The starting design was a nanobody (VHH) that lay against the helices of an HPt domain-containing protein from Candidatus Roizmanbacteria. All structures and binding outcomes described here were computed, and none was tested by experiment. Residues are numbered sequentially along each chain, not by an antibody scheme.

Target sequence: MVDFDLKSYTALYLKNAQEEIRLIRSFIDQKDVDVKTLHRVCHTLKGQSFFMGFDDIGLKALELETYFKAKLENTQVNEINVEAILTEIEKLIVVHVIPSKEGIHGSPPTRG

Starting nanobody: EVQLVESGGGLVQAGGSLRLSCVASGIITDDTLLAWYRQPPGNERDWVATILSRVTEYADSVKGRFTVSRDNAKNTLYLQMNSLEPEDTATYYCWDIIEDIWGQGTLVTVSS

Structure prediction before any mutation:
């Protein structure tokens, strides 16, 4: 039986988001860019982020998803700075894990 | 299994400097979401700094005086503390946020 609490969901989200960011960063540097996989990973990051209520991250992931979908479909699209968007997502992750005066959600635990 | 061990604490005069280390038994990479917390005597743990990749964030009370850094080759997180004040007296902990692993802490005492 799975014990669902906010801390467990947040830790799982963060673990998955970090893996997805790592994959995007590694794939974009490859000579033969796997656009289908990049689109799928960005789509997953977007969905997971909106589900957790990290809408700011979800919107950044949507920017990436839209770009790679256009590339996958051979639709004209302006080039974007993928690394800059990934760095913005990492900054948002850091901000979300910092304790805040707004409440307990997304706050790190006070015990280990 | 990851373990974190802090060191470098001690007694220092106000205005002085200390460098804390947090050595991980596992591998630290740019993707590892790491933080420093401190617990003043008789108080709750307070957030100090967080690092992910090249992104760092600091509590307002330490900004400009403390610097977090990481040496992946040594699996070590550092906290450089300058211009120390008596209010910085605390046990300092490092934390792997995603794995929810805390170190044992290292005591910093700043005398006036």
């Amino acid at each position: 039986m799975v014990d669902f609490d906010l801390k467990s969901y947040t830790a799982l989200y963060l673990k998955n988001a970090q893996e997805e960011i790592r994959l995007i960063r590694s794939f974009i540097d490859q000579k033969d860019v796997d656009v289908k996989t990049l689109h799928r990973v960005c789509h997953t990051l977007k969905g997971q982020s909106f589900f957790m209520g990290f809408d700011d991250i979800g919107l950044k992931a949507l920017e990436l998803e839209t770009y790679f979908k256009a590339k996958l479909e051979n639709t004209q699209v302006n080039e974007i700075n993928v690394e800059a968007i990934l760095t913005e997502i990492e900054k948002l992750i850091v901000v979300h894990v910092i304790p805040s005066k707004e409440g307990i959600h997304g706050s790190p635990p006070t015990r280990g | 299994e990851v373990q974190l061990v802090e060191s470098g604490g001690g007694l220092v005069q106000a205005g002085g400097s200390l460098r804390l280390s947090c050595v991980a038994s596992g591998i630290i990479t740019d993707d590892t979401l790491l933080a420093w917390y401190r617990q003043p005597p008789g108080n709750e743990r307070d957030w100090v700094a967080t690092i992910l990749s090249r992104v760092t964030e600091y509590a307002d009370s330490v900004k400009g005086r403390f610097t977090v850094s990481r040496d992946n080759a040594k699996n070590t997180l550092y906290l450089q503390m300058n211009s120390l004040e008596p209010e910085d007296t605390a046990t300092y902990y490092c934390w792997d946020i995603i794995e929810d692993i805390w170190g044992q802490g290292t005591l910093v005492t700043v005398s006036s």

In CDR2, the nanobody's Thr50, Leu52, Val55 and Glu57 surrounded target Val94, with Leu52 also reaching Glu90 and Ile93. Leu33 of CDR1 and Ile97 of CDR3 rested on target Val97, while framework Tyr37 and Trp47 covered the loop formed by target Ile98 and Pro99. In CDR3, Ile98 lay against target Leu14 and Lys15, and Glu99 and Asp100 formed salt bridges with target Lys15 and Lys7, respectively. Each candidate carried mutations made in the current lead, initially this design, and was compared with it.

The first candidate, S53R/E57I, was predicted to impair binding severely. In CDR2, Ser53 had only grazed target Glu90, whereas Glu57 had rested on target Val94 and Ile98. Isoleucine might seem suited to those nonpolar neighbors, but the candidate could not be placed reliably on the target, leaving no new contacts to interpret.

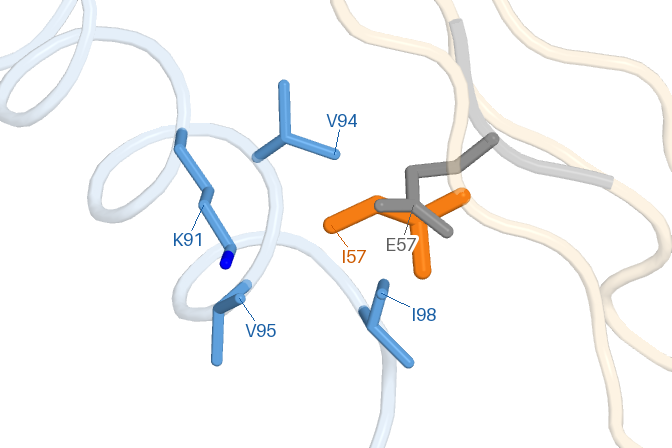
E57I beside target Lys91, Val94, Val95 and Ile98, with the old side chain in gray, the new one in orange and target residues in blue. Only one of the repeated predictions is pictured each time, with dashes for its possible hydrogen bonds; only those that persist from model to model count as bonds in the text.

T50W/I97F was expected to reduce affinity. Trp50 kept the contact with target Val94, and Phe97 spread from target Val97 to Lys7, Thr10, Ala11 and Leu14. However, the nanobody shifted, its Leu33 moved from target Val97 to Val94 and Ile98, and framework Tyr37 and Trp47 lost target Pro99 and Ile98, respectively. The added aromatic bulk may have been accommodated at the expense of existing packing.

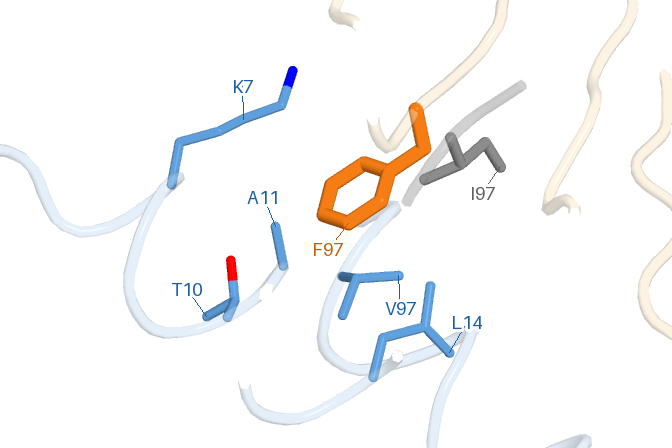
I97F with target Lys7, Thr10, Ala11, Leu14 and Val97.

For L52R/D100G, binding was predicted to weaken sharply, and no dependable binding mode emerged. Leu52 had covered target Glu90, Ile93 and Val94, a partly nonpolar surface that plausibly suits leucine better than a long, charged arginine. Glycine at 100 also removed the side chain that paired with target Lys7, so the two effects could not be separated.

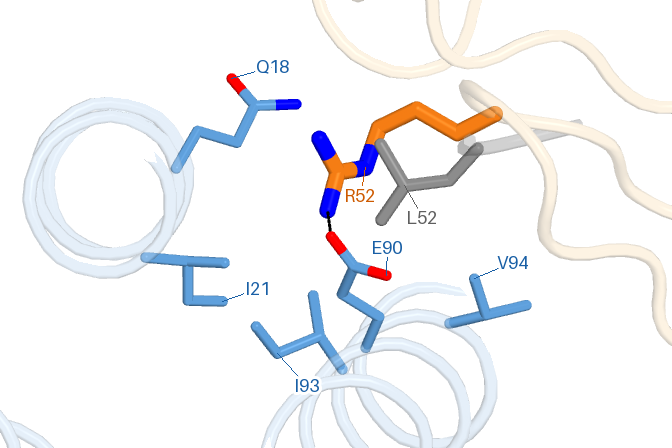
L52R with target Gln18, Ile21, Glu90, Ile93 and Val94.

L52E/R54Q was likewise expected to reduce affinity greatly, with the complex left unresolved. Arg54 in CDR2 had merely brushed target Glu83. The likelier liability was at 52, where glutamate would replace hydrophobic packing on target Ile93 and Val94 with a negative charge beside Glu90.

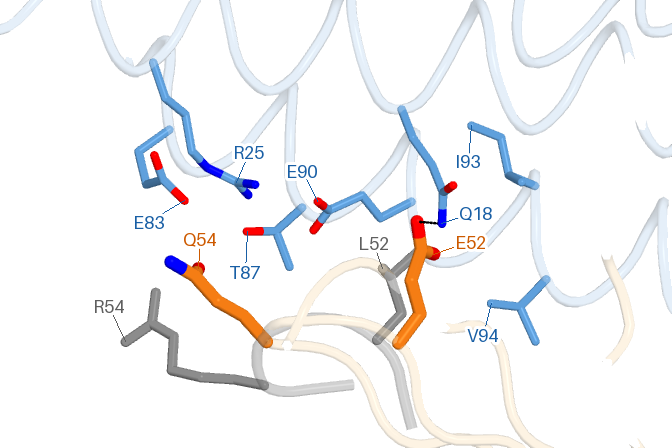
L52E/R54Q with target Gln18, Arg25, Glu83, Glu90, Ile93 and Val94.

D31N/D100S was predicted to leave binding essentially unchanged and was not carried forward. Asn31 in CDR1 skimmed target Gln18 and Arg22, as aspartate had. Ser100 gave up the salt bridge to target Lys7 and found no lasting partner, suggesting that this ion pair contributed little.

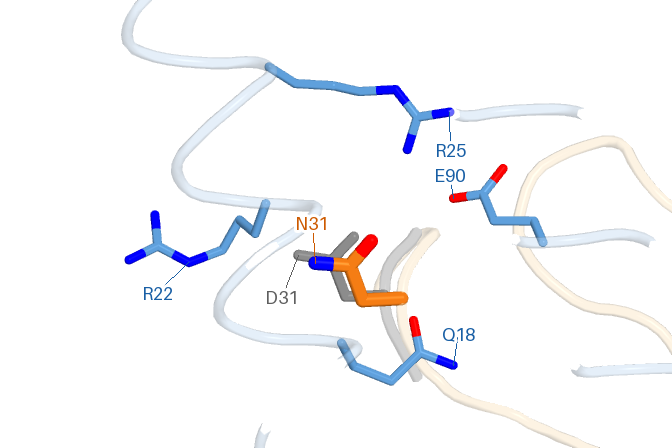
D31N with target Gln18, Arg22, Arg25 and Glu90.

The conservative pair L52I/R54K was predicted to impair binding. The nanobody changed position, and Ile52 met target Gln18 instead of Glu90, Ile93 and Val94, while Lys54 lost arginine's faint contact with target Glu83. Isoleucine branches closer to the backbone than leucine, so shape may have mattered at 52 as well as hydrophobicity.

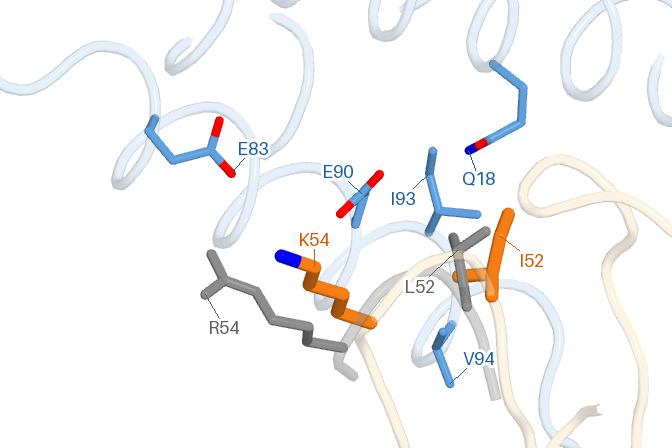
L52I/R54K with target Gln18, Glu83, Glu90, Ile93 and Val94.

With L52A/I98L, affinity was expected to fall. Leu98 preserved the contacts with target Leu14 and Lys15, but the short Ala52 reached only Glu90, leaving Ile93 and Val94. The nanobody gained contacts from Asp31 to target Gln18 and from Arg54 to target Arg25, plus a backbone hydrogen bond between its Ser53 and target Glu90. These apparently did not repay the lost nonpolar packing.

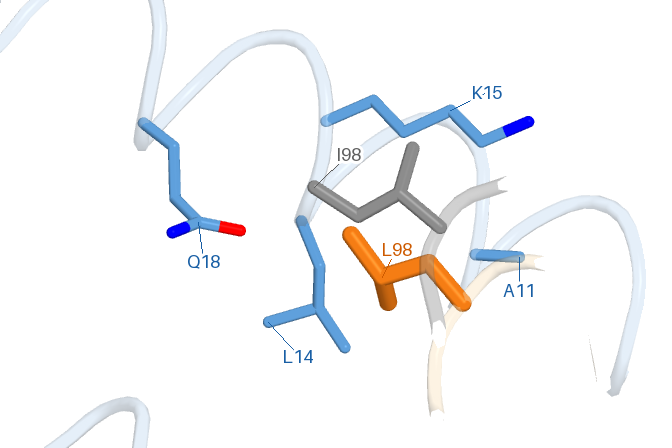
I98L with target Ala11, Leu14, Lys15 and Gln18.

L33I/E57D was predicted to weaken binding drastically. Leu33 had touched target Val97, and Glu57 had lain on target Val94 and Ile98, but the candidate gave no credible complex. Aspartate keeps glutamate's charge with one methylene fewer, so lost reach was a possible cause, although neither mutation was isolated.

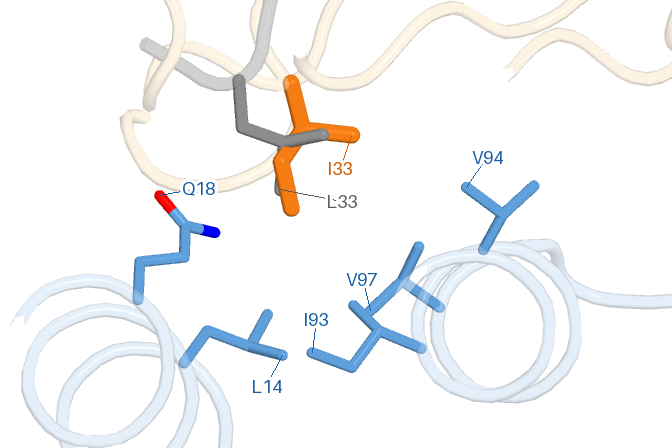
L33I with target Leu14, Gln18, Ile93, Val94 and Val97.

A large drop in affinity was expected for E57N/D100N, whose placement was also uncertain. The mutations neutralized the side chain lying on target Val94 and Ile98 and the one paired with target Lys7. Because the earlier candidate with Ser100 had tolerated losing that pair, suspicion fell mainly on position 57.

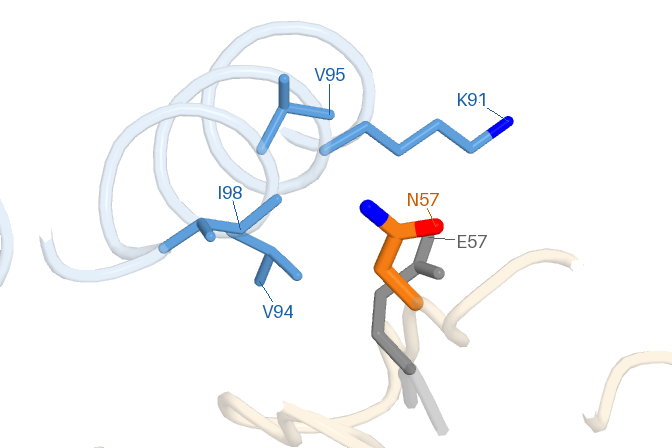
E57N with target Lys91, Val94, Val95 and Ile98.

D31S/S53R was predicted to improve binding and became the current lead. The smaller, neutral Ser31 settled against target Gln18, which aspartate had only skimmed. Where Ser53 had scarcely reached target Glu90, Arg53 lay along Arg25 and Glu90 and formed a salt bridge with Glu83. The nearby acidic residues probably offset its proximity to the positively charged Arg25. Both mutations added contact, so the gain belonged to the pair, but it suggested that E57I had been the problem in the first candidate.

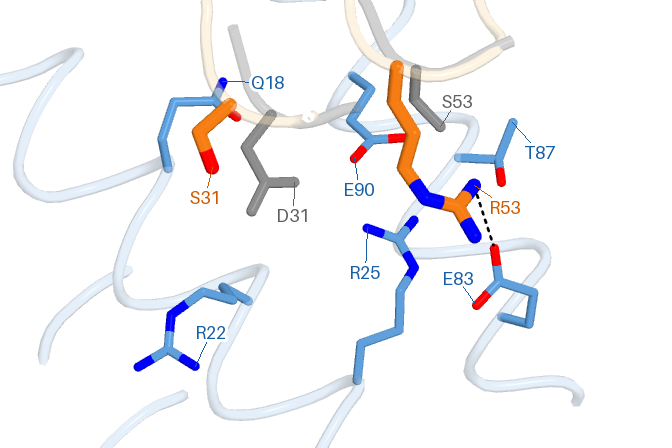
D31S/S53R with target Gln18, Arg25, Glu83, Thr87 and Glu90.

S31N/E57P was predicted to impair binding severely. No trustworthy arrangement replaced the one in which Ser31 met target Gln18 and Glu57 met target Val94 and Ile98. Proline restricts the backbone and removes an amide hydrogen, but the similar results with isoleucine, aspartate and asparagine pointed to a broader need for glutamate at 57.

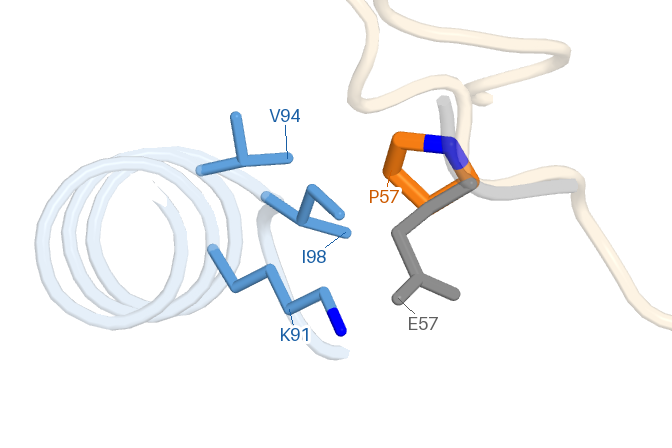
E57P with target Lys91, Val94 and Ile98.

Affinity was expected to decline steeply with S31I/I98E. Ile31 lost target Gln18. Glu98 remained against target Lys15 and hydrogen-bonded to Gln18, but left Leu14, which the nanobody's Leu33 now touched. Arg53 also lost its salt bridge to target Glu83. The new hydrogen bond seemed a poor exchange for these contacts, including the nonpolar one at 98.

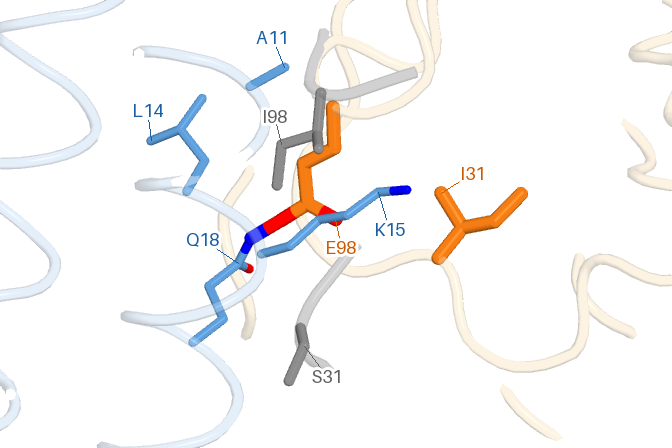
S31I/I98E with target Ala11, Leu14, Lys15 and Gln18.

R53A/I97E was predicted to weaken binding greatly, and the nanobody moved on the target. Ala53 barely reached target Glu90, forfeiting arginine's contact with Arg25 and salt bridge with Glu83. Glu97 still lay on target Val97 but placed a carboxylate against a hydrophobic side chain. Either change could have been costly.

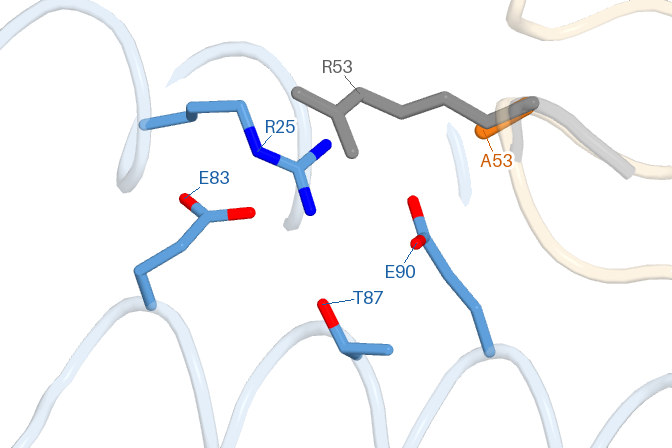
R53A with target Arg25, Glu83, Thr87 and Glu90.

S31N/L33I was expected to reduce affinity. Asn31 stayed on target Gln18 and added a backbone hydrogen bond to it. Ile33 gave up leucine's firm contact with target Val97 and made only glancing ones with Leu14, Ile93 and Val97. Looser packing in this combination may have outweighed the hydrogen bond.

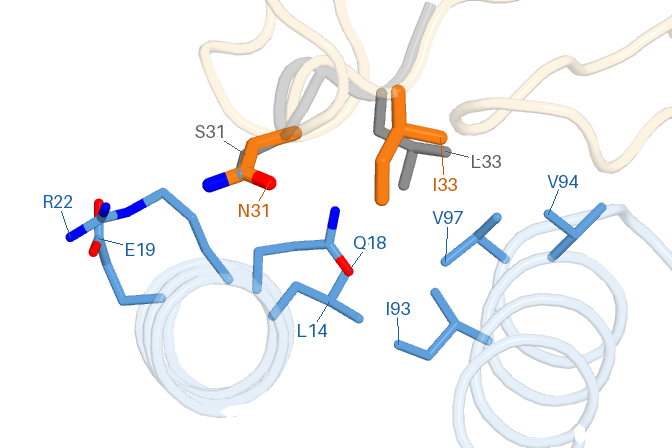
S31N/L33I with target Leu14, Gln18, Ile93, Val94 and Val97.

L33I/R54E was predicted to strengthen binding and was adopted as the current lead. Here Ile33 moved from target Val97 to sit firmly on Leu14, and Ser31 gained a backbone hydrogen bond to target Gln18. Arg54 had only brushed target Glu83 and Thr87, and Glu54 made no persistent contact, so the contacts did not explain any role for the charge reversal. Comparison with the preceding candidate suggested that the value of Ile33 depended on the residues at 31 and 54.

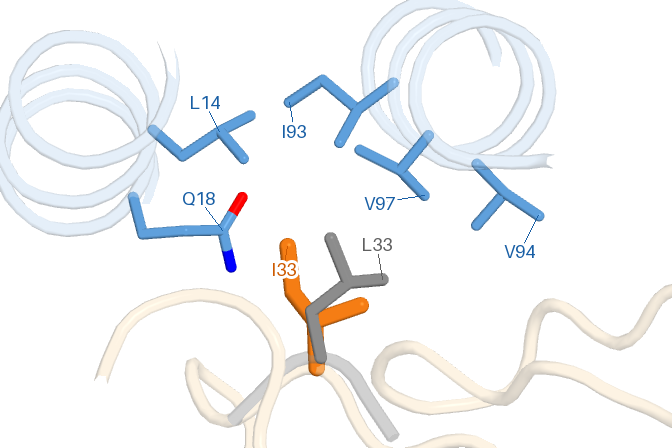
L33I with target Leu14, Gln18, Ile93, Val94 and Val97.

For T50L/V55A, a large loss of affinity was expected. Leu50 added target Val97 to its Val94 contact, but the nanobody's Ile97 lost Val97. Ala55 retained only target Lys91, releasing Glu90 and Val94. Arg53 also lost a hydrogen bond to target Thr87 and a salt bridge to Glu90, both present in the current lead. Enlarging one side chain while trimming another appeared to unsettle the fit of CDR2.

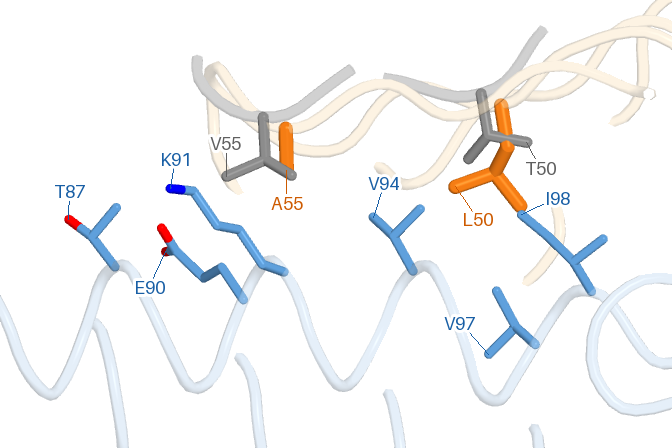
T50L/V55A with target Thr87, Glu90, Lys91, Val94, Val97 and Ile98.

S31V/D100Y was predicted to impair binding substantially. Val31 kept serine's interactions with target Gln18, while Tyr100 exchanged the Lys7 salt bridge for packing on target Lys7 and Pro109. The nanobody shifted and its Val55 left target Val94. Since the salt bridge had seemed dispensable, displacement by the larger side chains was the more plausible explanation.

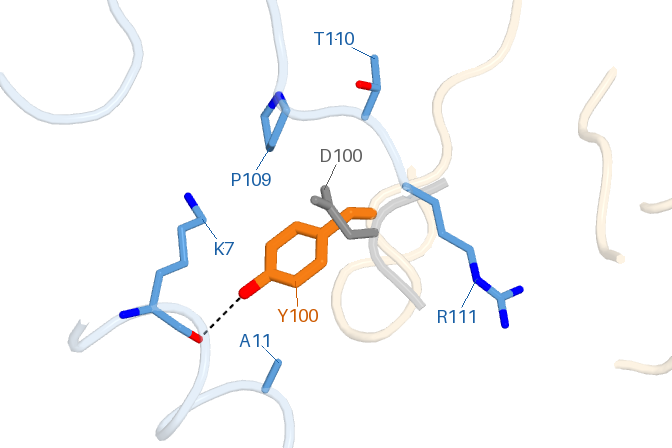
D100Y with target Lys7, Ala11 and Pro109.

S31D/R53S, which restored the starting residues at both positions, was expected to reduce affinity sharply. Asp31 kept the packing and backbone hydrogen bond with target Gln18. Ser53, however, only grazed target Glu90, losing the salt bridges to Glu83 and Glu90, the hydrogen bond to Thr87 and the contact with Arg25. The nanobody moved, and Leu52 lost a contact it had acquired with target Gln18. This pattern implicated mainly the loss of arginine.

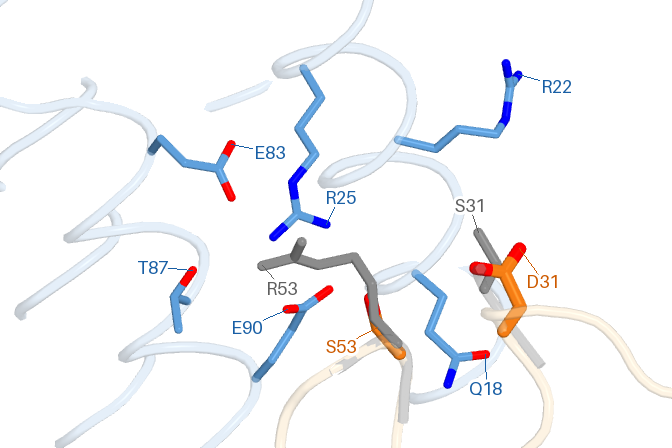
S31D/R53S with target Gln18, Arg25, Glu83, Thr87 and Glu90.

S31T/E99G was predicted to weaken binding. Thr31 reproduced serine's interactions with target Gln18. Glu99, which in the current lead barely reached target Lys15, gave way to a glycine with no stable contact. These small differences did not explain the result, although glycine may have made CDR3 more flexible.

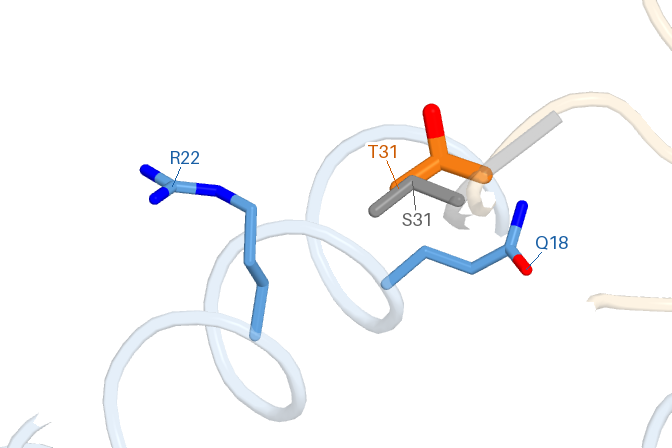
S31T with target Gln18 and Arg22.

The best design overall therefore carried D31S/L33I/S53R/R54E. Its interface was modelled with confidence, and it was predicted to bind far more strongly than the starting nanobody.

Final nanobody: EVQLVESGGGLVQAGGSLRLSCVASGIITDSTILAWYRQPPGNERDWVATILREVTEYADSVKGRFTVSRDNAKNTLYLQMNSLEPEDTATYYCWDIIEDIWGQGTLVTVSS

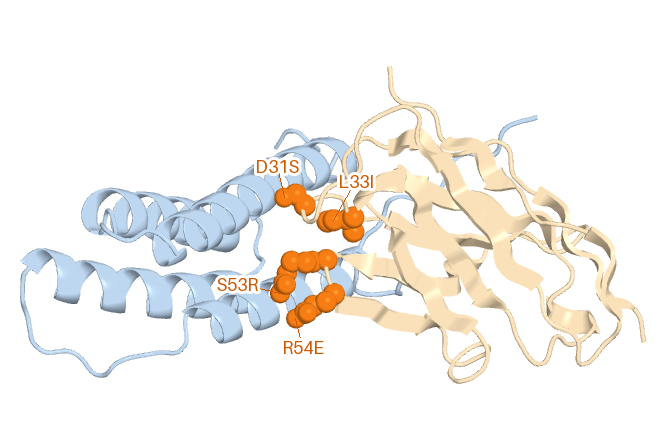
The final complex, with the target in pale blue, the nanobody in pale orange and the side chains that differ from the start as orange spheres.

Although mutations were always tested in pairs, the predictions favored a consistent interface. Its center was close packing around target Ile93, Val94 and Val97 by the nanobody's Thr50, Leu52, Val55, Glu57 and Ile97, with framework Tyr37 and Trp47 on the adjoining target loop. Every candidate that replaced Leu52 or Glu57 was predicted to bind less well, even when the change was conservative. Target Leu14 suited aliphatic side chains at nanobody positions 33 and 98, with Ile33 favored in the company of Ser31 and Glu54. On the polar side, the predictions favored a small serine at 31 against target Gln18 and a long, basic arginine at 53 reaching target Glu83, Thr87 and Glu90, whereas the salt bridge from Asp100 to target Lys7 appeared optional. They argued against shortening the side chains at 52, 53 or 55, introducing charge at 52, 97 or 98, and adding aromatic bulk at 50, 97 or 100, where extra contacts came with a displaced nanobody.